User: A methionine sits among arginines on one face of this target, a helix-turn-helix transcriptional regulator from Endozoicomonas atrinae. How does a 90-residue minibinder fit such a surface?

Target sequence: MGIERLIDTECLLQWTGYATLDELERFLKRQNIRYAKTGKDRLVTTQAAIDACFLQLPGNTEDDELIRAAEVEKLTGLNRMAIHRAERDGKFPNRIQIGPRSVAWKRSEITAWVEHRRLG

Starting binder: SNYYAKLVAEGMKKVKNEAVIEDAKELLKHAPDYADFELEEMIEETEKKVKAAKGVSEEKVKDYELMLNAYKLALEMAEAERLRREALNQ

This is the structural model for those sequences.
Amino acid sequence: MGIERLIDTECLLQWTGYATLDELERFLKRQNIRYAKTGKDRLVTTQAAIDACFLQLPGNTEDDELIRAAEVEKLTGLNRMAIHRAERDGKFPNRIQIGPRSVAWKRSEITAWVEHRRLG
Amino acid sequence: SNYYAKLVAEGMKKVKNEAVIEDAKELLKHAPDYADFELEEMIEETEKKVKAAKGVSEEKVKDYELMLNAYKLALEMAEAERLRREALNQ
Repeated sequence: MGIERLIDTECLLQWTGYATLDELERFLKRQNIRYAKTGKDRLVTTQAAIDACFLQLPGNTEDDELIRAAEVEKLTGLNRMAIHRAERDGKFPNRIQIGPRSVAWKRSEITAWVEHRRLG
Repeated sequence: SNYYAKLVAEGMKKVKNEAVIEDAKELLKHAPDYADFELEEMIEETEKKVKAAKGVSEEKVKDYELMLNAYKLALEMAEAERLRREALNQ
């Protein structure tokens, strides 16, 4: 394992969509996401801490990872609108809410969907 | 709100690619399904595509400009819905 990439307060607020540090901290505590306070107005965490929380959901495996819309587009060949269309049709892997304004998908589910669509 | 709706209407007259026209229509029909951050990301990405297509492909510029304005209109629709919900919760 290389050095963990730190995710700072500005990134976390943008990523989750919370308006205040207090809301962000309450979210991290509710989700049992490990984080460090580095000052009055500063929080940091790691991608691994976030992944550990969300990759423990039902159907998760230890080798899986969360990927965001850009990587989903690359893997599926679908643009953002086509992803929404596939989700409405009901057979696309469910998005995982990782913040009030942030979503992700399990890589394994996306790759399985691609393989199934190619065969079917 | 009138501004982007007008730009979308004008773009639909100019664009030749029917798939792009249908995408714009589908986006607006399902605008409430999109989160603000998704629309904001698509706006930013489409602005880059417009810039990259200038001087290279007039058709692509028109395609991307239609979608850009459609995303902006969808974002206004999403913001208006959020304000409506907020008022109802008071």

Expert: All structures and binding outcomes here come from computation, and none is measured. The binder's second helix lies against target M81, R85 and R88, a loop meets H84, and its third helix reaches R80, R95 and R101 to V103. Each trial swaps binder residues in the incumbent, the best design so far.

User: What does E38K do? Binder E38, in helix 3, hydrogen-bonds to target H84 and forms a salt bridge with R95.

Expert: Predicted affinity is lower, and no reliable pose emerges. Lysine probably brings repulsion where glutamate paired with arginine.

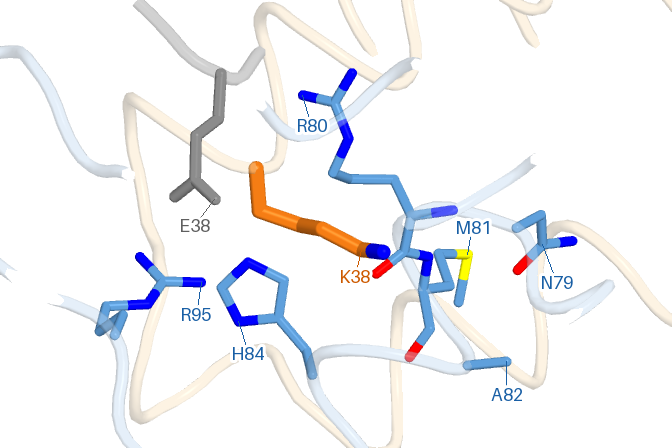
E38K overlaid on the earlier pose near target H84 and R95, with the old side chain gray, the new one orange and target residues blue. These views use one predicted model apiece and draw its polar contacts as dashes; the text goes by what most predictions agree on, which may be fewer bonds.

User: And D23E, in helix 2? D23 rests on target M81 and pairs with R85.

Expert: Computed binding is about the same, so the starting design stays. E23 keeps the M81 contact without the salt bridge, suggesting that this particular pairing is dispensable.

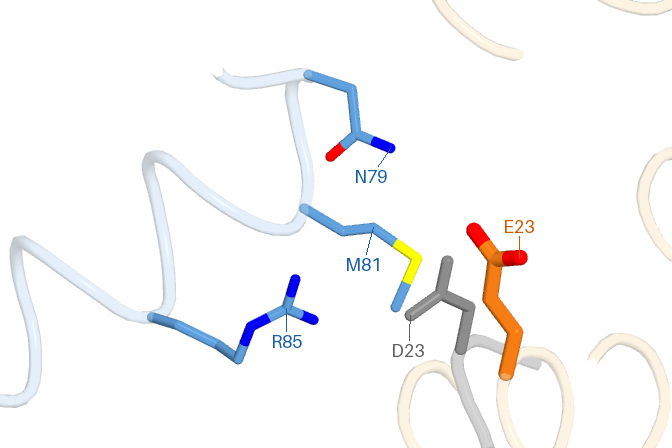
D23E beside target M81 and R85.

User: How about Y34L with F37T? Loop residue Y34 lies against target H84, and F37 against R101, S102 and V103.

Expert: The modelled interface deteriorates, leaving the binder's placement uncertain. Both aromatic rings go at once, so neither loss can be singled out.

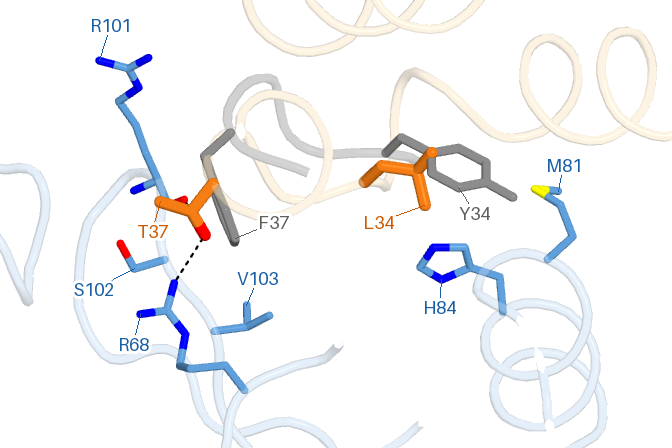
Y34L and F37T near target H84, R101, S102 and V103.

User: What about E38Q and E40L? These glutamates pair with target R95 and R101, respectively.

Expert: Computed binding goes down, with no dependable pose. Neither replacement is charged, which plausibly weakens attraction to the arginines.

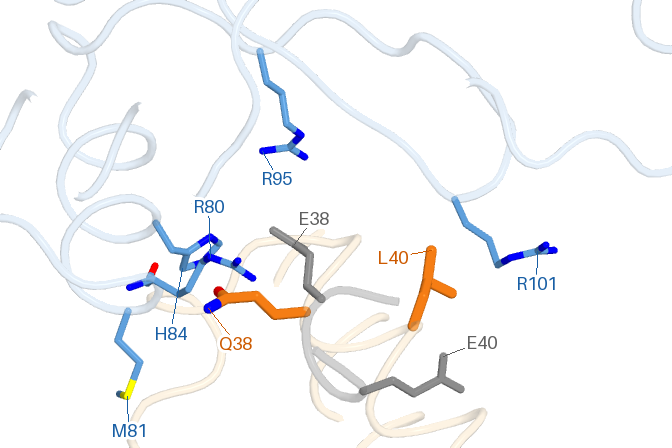
E38Q and E40L near target H84, R95 and R101.

User: Suppose H30Y comes with M67E? H30 leans on target R88, while M67, in helix 4, only grazes M81.

Expert: The pair has lower predicted affinity and no clear pose. Tyrosine might crowd the site, or glutamate might disturb the binder's own packing; the contacts do not say.

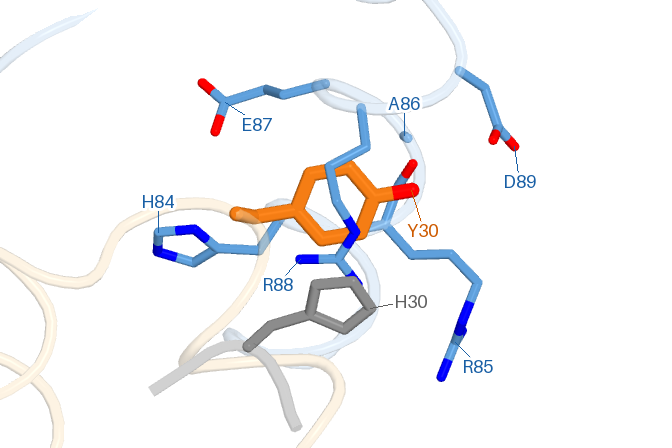
H30Y overlaid on the earlier pose near target H84 and R88.

User: What happens with D36E and F37S, early in helix 3? D36 has no stable partner, and F37 covers target R101 to V103.

Expert: The modelled interface improves, making this the incumbent. E36 lies against target R101 and forms a salt bridge with it, both new residues make backbone hydrogen bonds to R101, and S37 also bonds to R68. Binder A35 settles onto target S102 and V103, while binder D33 trades its R88 salt bridge for a backbone hydrogen bond with R95. A smaller side chain beside a longer acid may let the backbones approach, though neither swap is isolated.

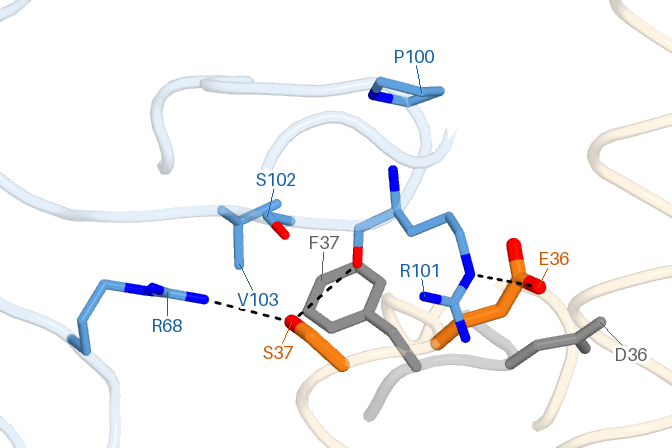
D36E and F37S beside target R68, R101, S102 and V103.

User: And E38D? E38 now touches target V103 as well as bonding to H84 and R95.

Expert: Predicted affinity is higher, and D38 is carried forward. It gives up those contacts to rest on target R80, and binder S37 gains a hydrogen bond to S102. A shorter acid perhaps seats this segment better while keeping the charge that lysine and glutamine lacked.

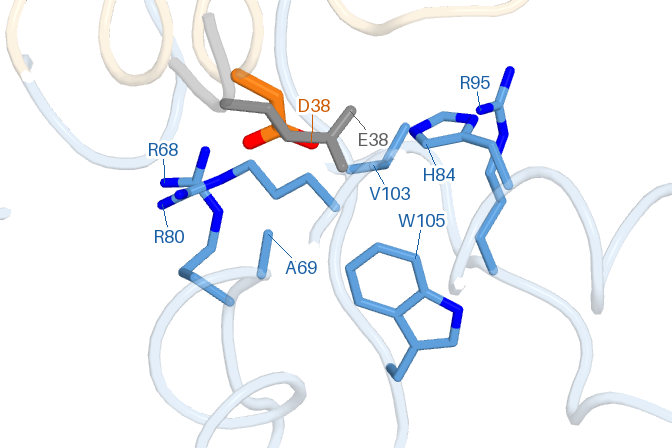
E38D near target R80, H84, R95 and V103.

User: What does A35L do in the loop, where alanine sits on target S102 and V103?

Expert: Computed binding goes down sharply, and the pose becomes unreliable. There is probably too little room for leucine against this strand.

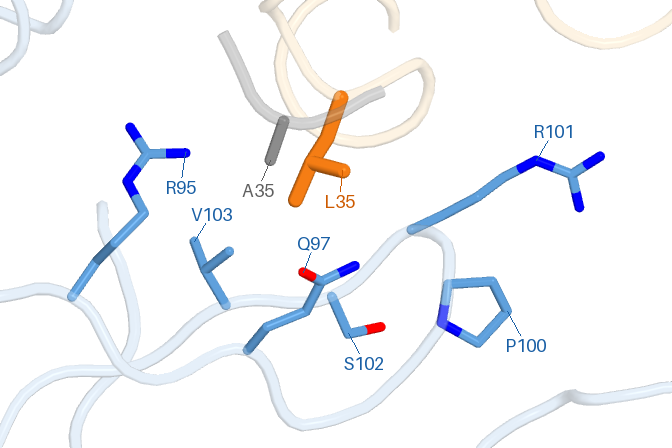
A35L beside target S102 and V103.

User: How about P32V? This helix 2 proline has no lasting contact with the target.

Expert: Predicted affinity is essentially unchanged, and proline stays. Valine finds no steady partner either, consistent with a position outside the interface.

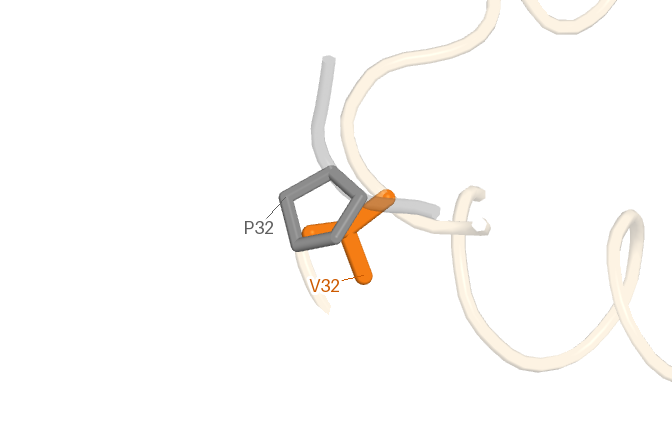
P32V, with no target residue near enough to draw.

User: And Y34R with M42Q? Y34 rests on target H84, and M42, in helix 3, on R80.

Expert: The modelled interface deteriorates badly, with no trustworthy pose. Added positive charge near arginines could be responsible, as could the loss of aromatic or methionine packing.

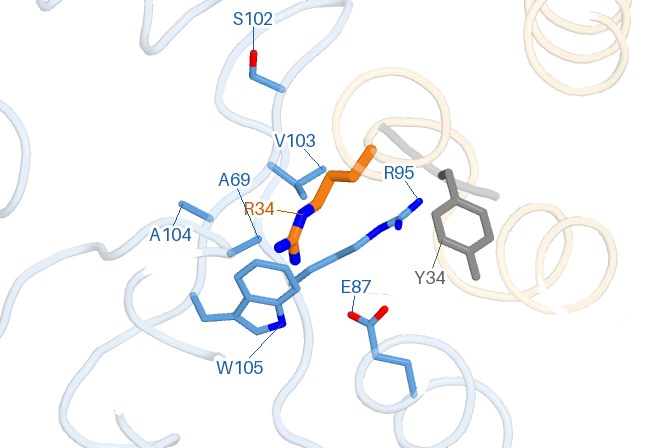
Y34R overlaid on the earlier pose near target E87, R95 and V103.

User: What about H30D, replacing the histidine that lies against target R88?

Expert: Predicted affinity is lower, so the incumbent stands. Yet D30 forms a salt bridge with target R88, and both touches and hydrogen-bonds to H84. These attractive contacts do not explain the decline.

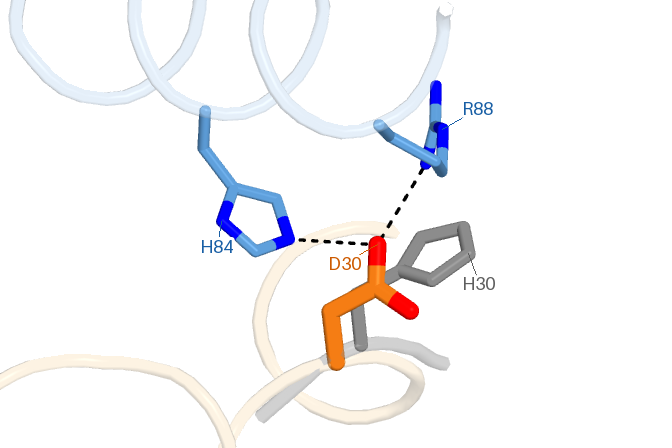
H30D beside target H84 and R88.

User: What comes of E26D with S37D? E26 lies on target M81 and R85 and pairs with R85 and R88. S37 hydrogen-bonds to R68, S102 and the R101 backbone.

Expert: Computed binding holds roughly level, and neither swap is kept. D26 retains the salt bridges but loses the packing. D37 adds salt bridges to target R68 and R101 while still bonding to S102 and the R101 backbone. Gains and losses may cancel, or both swaps may be neutral.

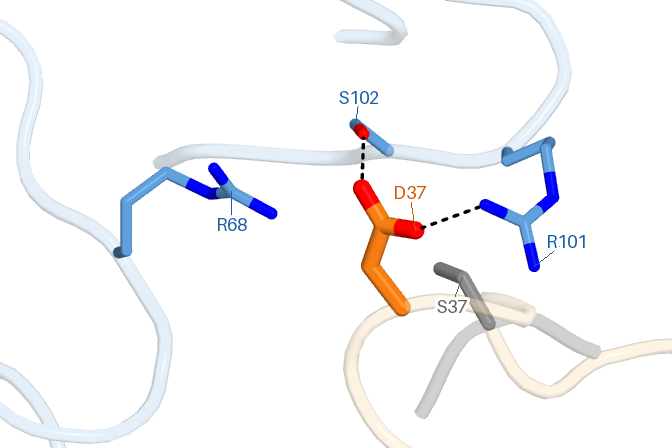
S37D beside target R68, R101 and S102.

User: And H30D together with D33E? H30 contacts target R88, and D33, late in helix 2, has a backbone hydrogen bond with R95.

Expert: Computed binding goes up, and the pair enters the incumbent. D30 engages target H84 and R88 as before, while E33 keeps the R95 bond and also rests on H84. Target R80 gains packing from binder Y34 and a salt bridge from D38, losing its bridges to E41 and E45. Since H30D alone lowers predicted affinity, D33E makes the difference in this background, perhaps through its longer reach. D33E by itself is untested.

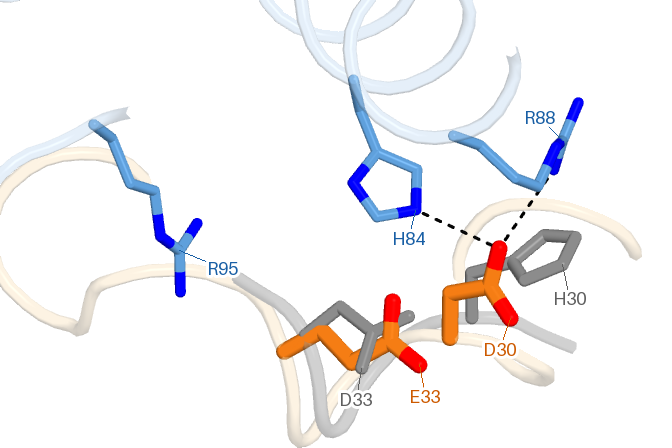
H30D and D33E beside target H84, R88 and R95.

User: What about E36W and D38F? E36 holds target R101 through backbone, packing and charge, and D38 lies against R80 in a salt bridge.

Expert: Predicted affinity is far lower, and no pose is convincing. Bulky rings cannot replace salt bridges and may crowd the closely fitted start of helix 3.

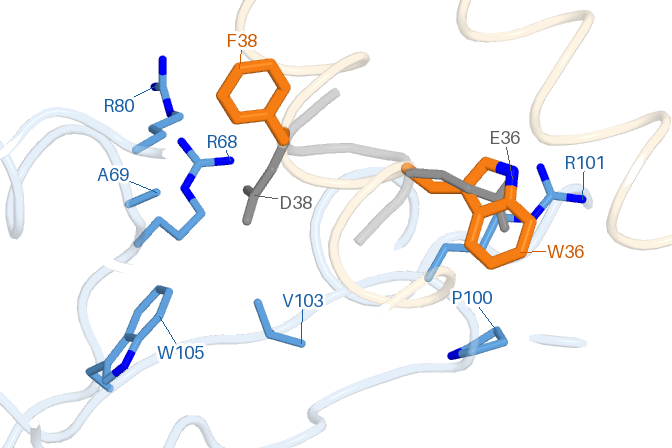
E36W and D38F near target R80 and R101.

User: How do D23T and E40R fare? D23 meets target M81 and R85, and E40 pairs with R101.

Expert: Computed binding drops steeply, without a settled pose. D23E lost the R85 bridge harmlessly, so repulsion between binder R40 and target R101 is a reasonable suspect, although threonine also removes a negative charge.

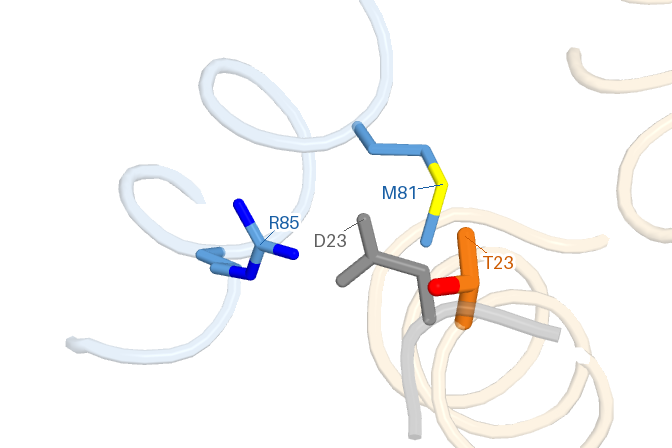
D23T overlaid on the earlier pose beside target M81 and R85.

User: And D23Q with D30E? D23 contacts target M81 and R85, while D30 links H84 and R88.

Expert: The modelled interface deteriorates greatly, and the binder has no secure placement. Position 23 may need its charge, or glutamate may be too long at 30; the trial cannot separate these.

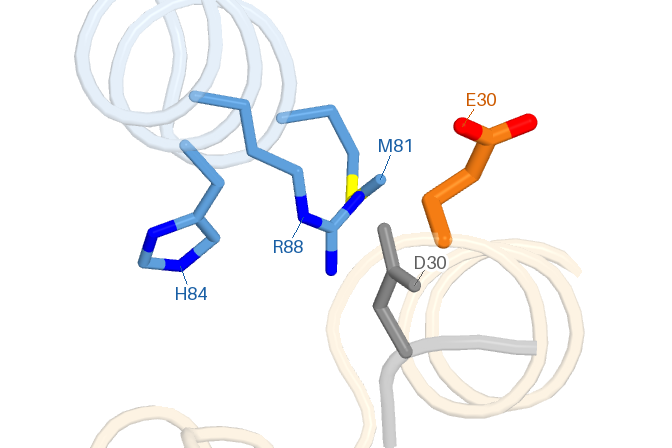
D30E near target M81, H84 and R88.

User: What do E41V and R82Q do? E41 now just brushes target A70. Binder R82, in helix 4, lies on target P100 and R101, close to the latter's like charge.

Expert: Predicted affinity is much lower, with the pose in doubt. Any relief of repulsion may be outweighed by lost arginine packing, or by valine removing an acid and suiting a helix less well.

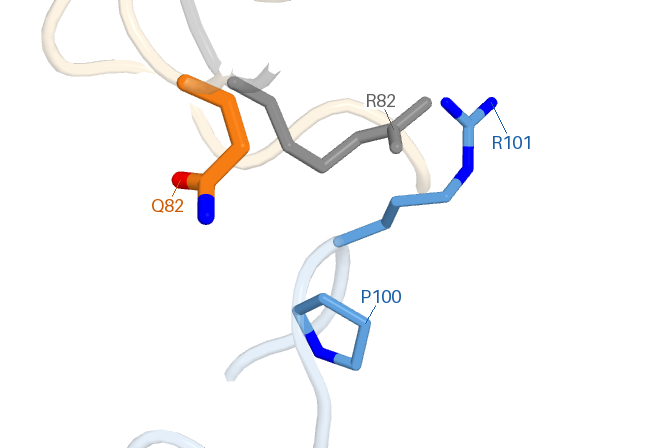
R82Q beside target P100 and R101.

User: What about L27E with E36F? L27, in helix 2, sits on target M81, and E36 grips R101.

Expert: Computed binding goes down heavily, and no firm pose remains. Charge now faces the greasy methionine and a greasy ring faces the arginine, so either mismatch could account for it.

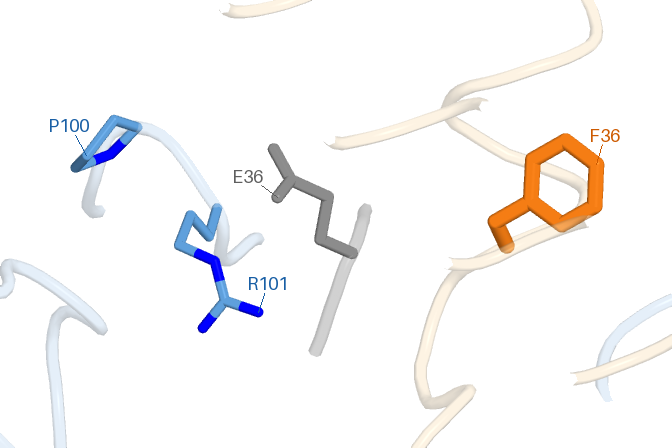
E36F overlaid on the earlier pose beside target P100 and R101.

User: And Y34K with M42F? Y34 lies against target R80 and H84, and M42 against R80.

Expert: The modelled interface deteriorates severely, again lacking a credible pose. Lysine may be repelled by nearby arginines, and phenylalanine may fit less readily than flexible methionine. Every trial replacing Y34 lowers predicted affinity, but each includes a second swap.

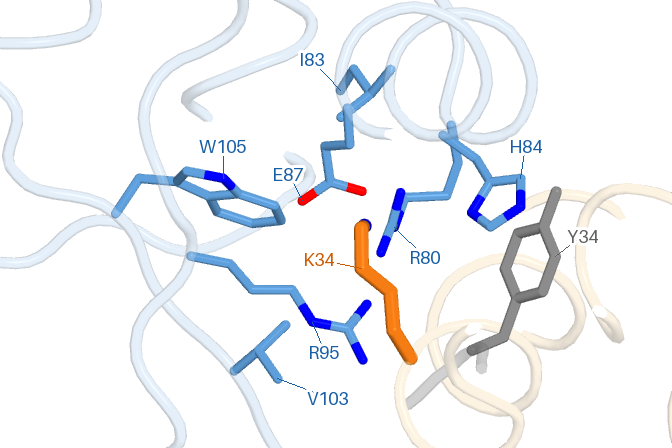
Y34K overlaid on the earlier pose near target R80, H84 and R95.

User: Where does that leave the design?

Expert: The best design carries H30D, D33E, D36E, F37S and E38D. Its predicted affinity is far higher than the starting design's, and its interface is modelled with confidence.

Final binder: SNYYAKLVAEGMKKVKNEAVIEDAKELLKDAPEYAESDLEEMIEETEKKVKAAKGVSEEKVKDYELMLNAYKLALEMAEAERLRREALNQ

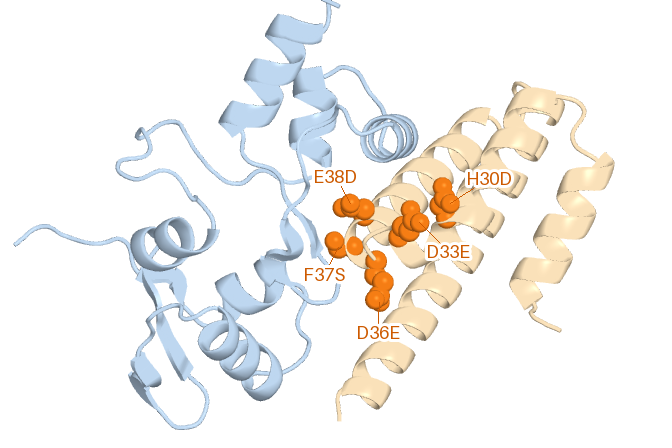
The whole final complex, with the target pale blue, the binder pale orange and side chains that differ from the start as orange spheres.

User: What does this target want from a binder?

Expert: The predictions favor acids fitted to its arginines: binder D23 and E26 toward target R85, E26 and D30 toward R88, D38 toward R80, and E36 and E40 toward R101. Length and neighbors matter too. Aspartate is preferred to glutamate at 38, either serves at 23, and D30 is favored only in the trial that adds E33.

They also favor a compact stretch from 35 to 38, with a small A35 against target S102 and V103, and a small polar residue at 37 joining E36 in backbone bonds to R101. Packing comes from binder L27 on target M81, Y34 on R80 and H84, M42 on R80, and R82 on P100 and R101, though the case for keeping these rests on paired swaps.

The predictions argue against bulk at 35, 36 or 38, new positive charges at 34, 38 or 40, and stripping acids from the binding face. An extra salt bridge alone is no assurance of higher computed binding.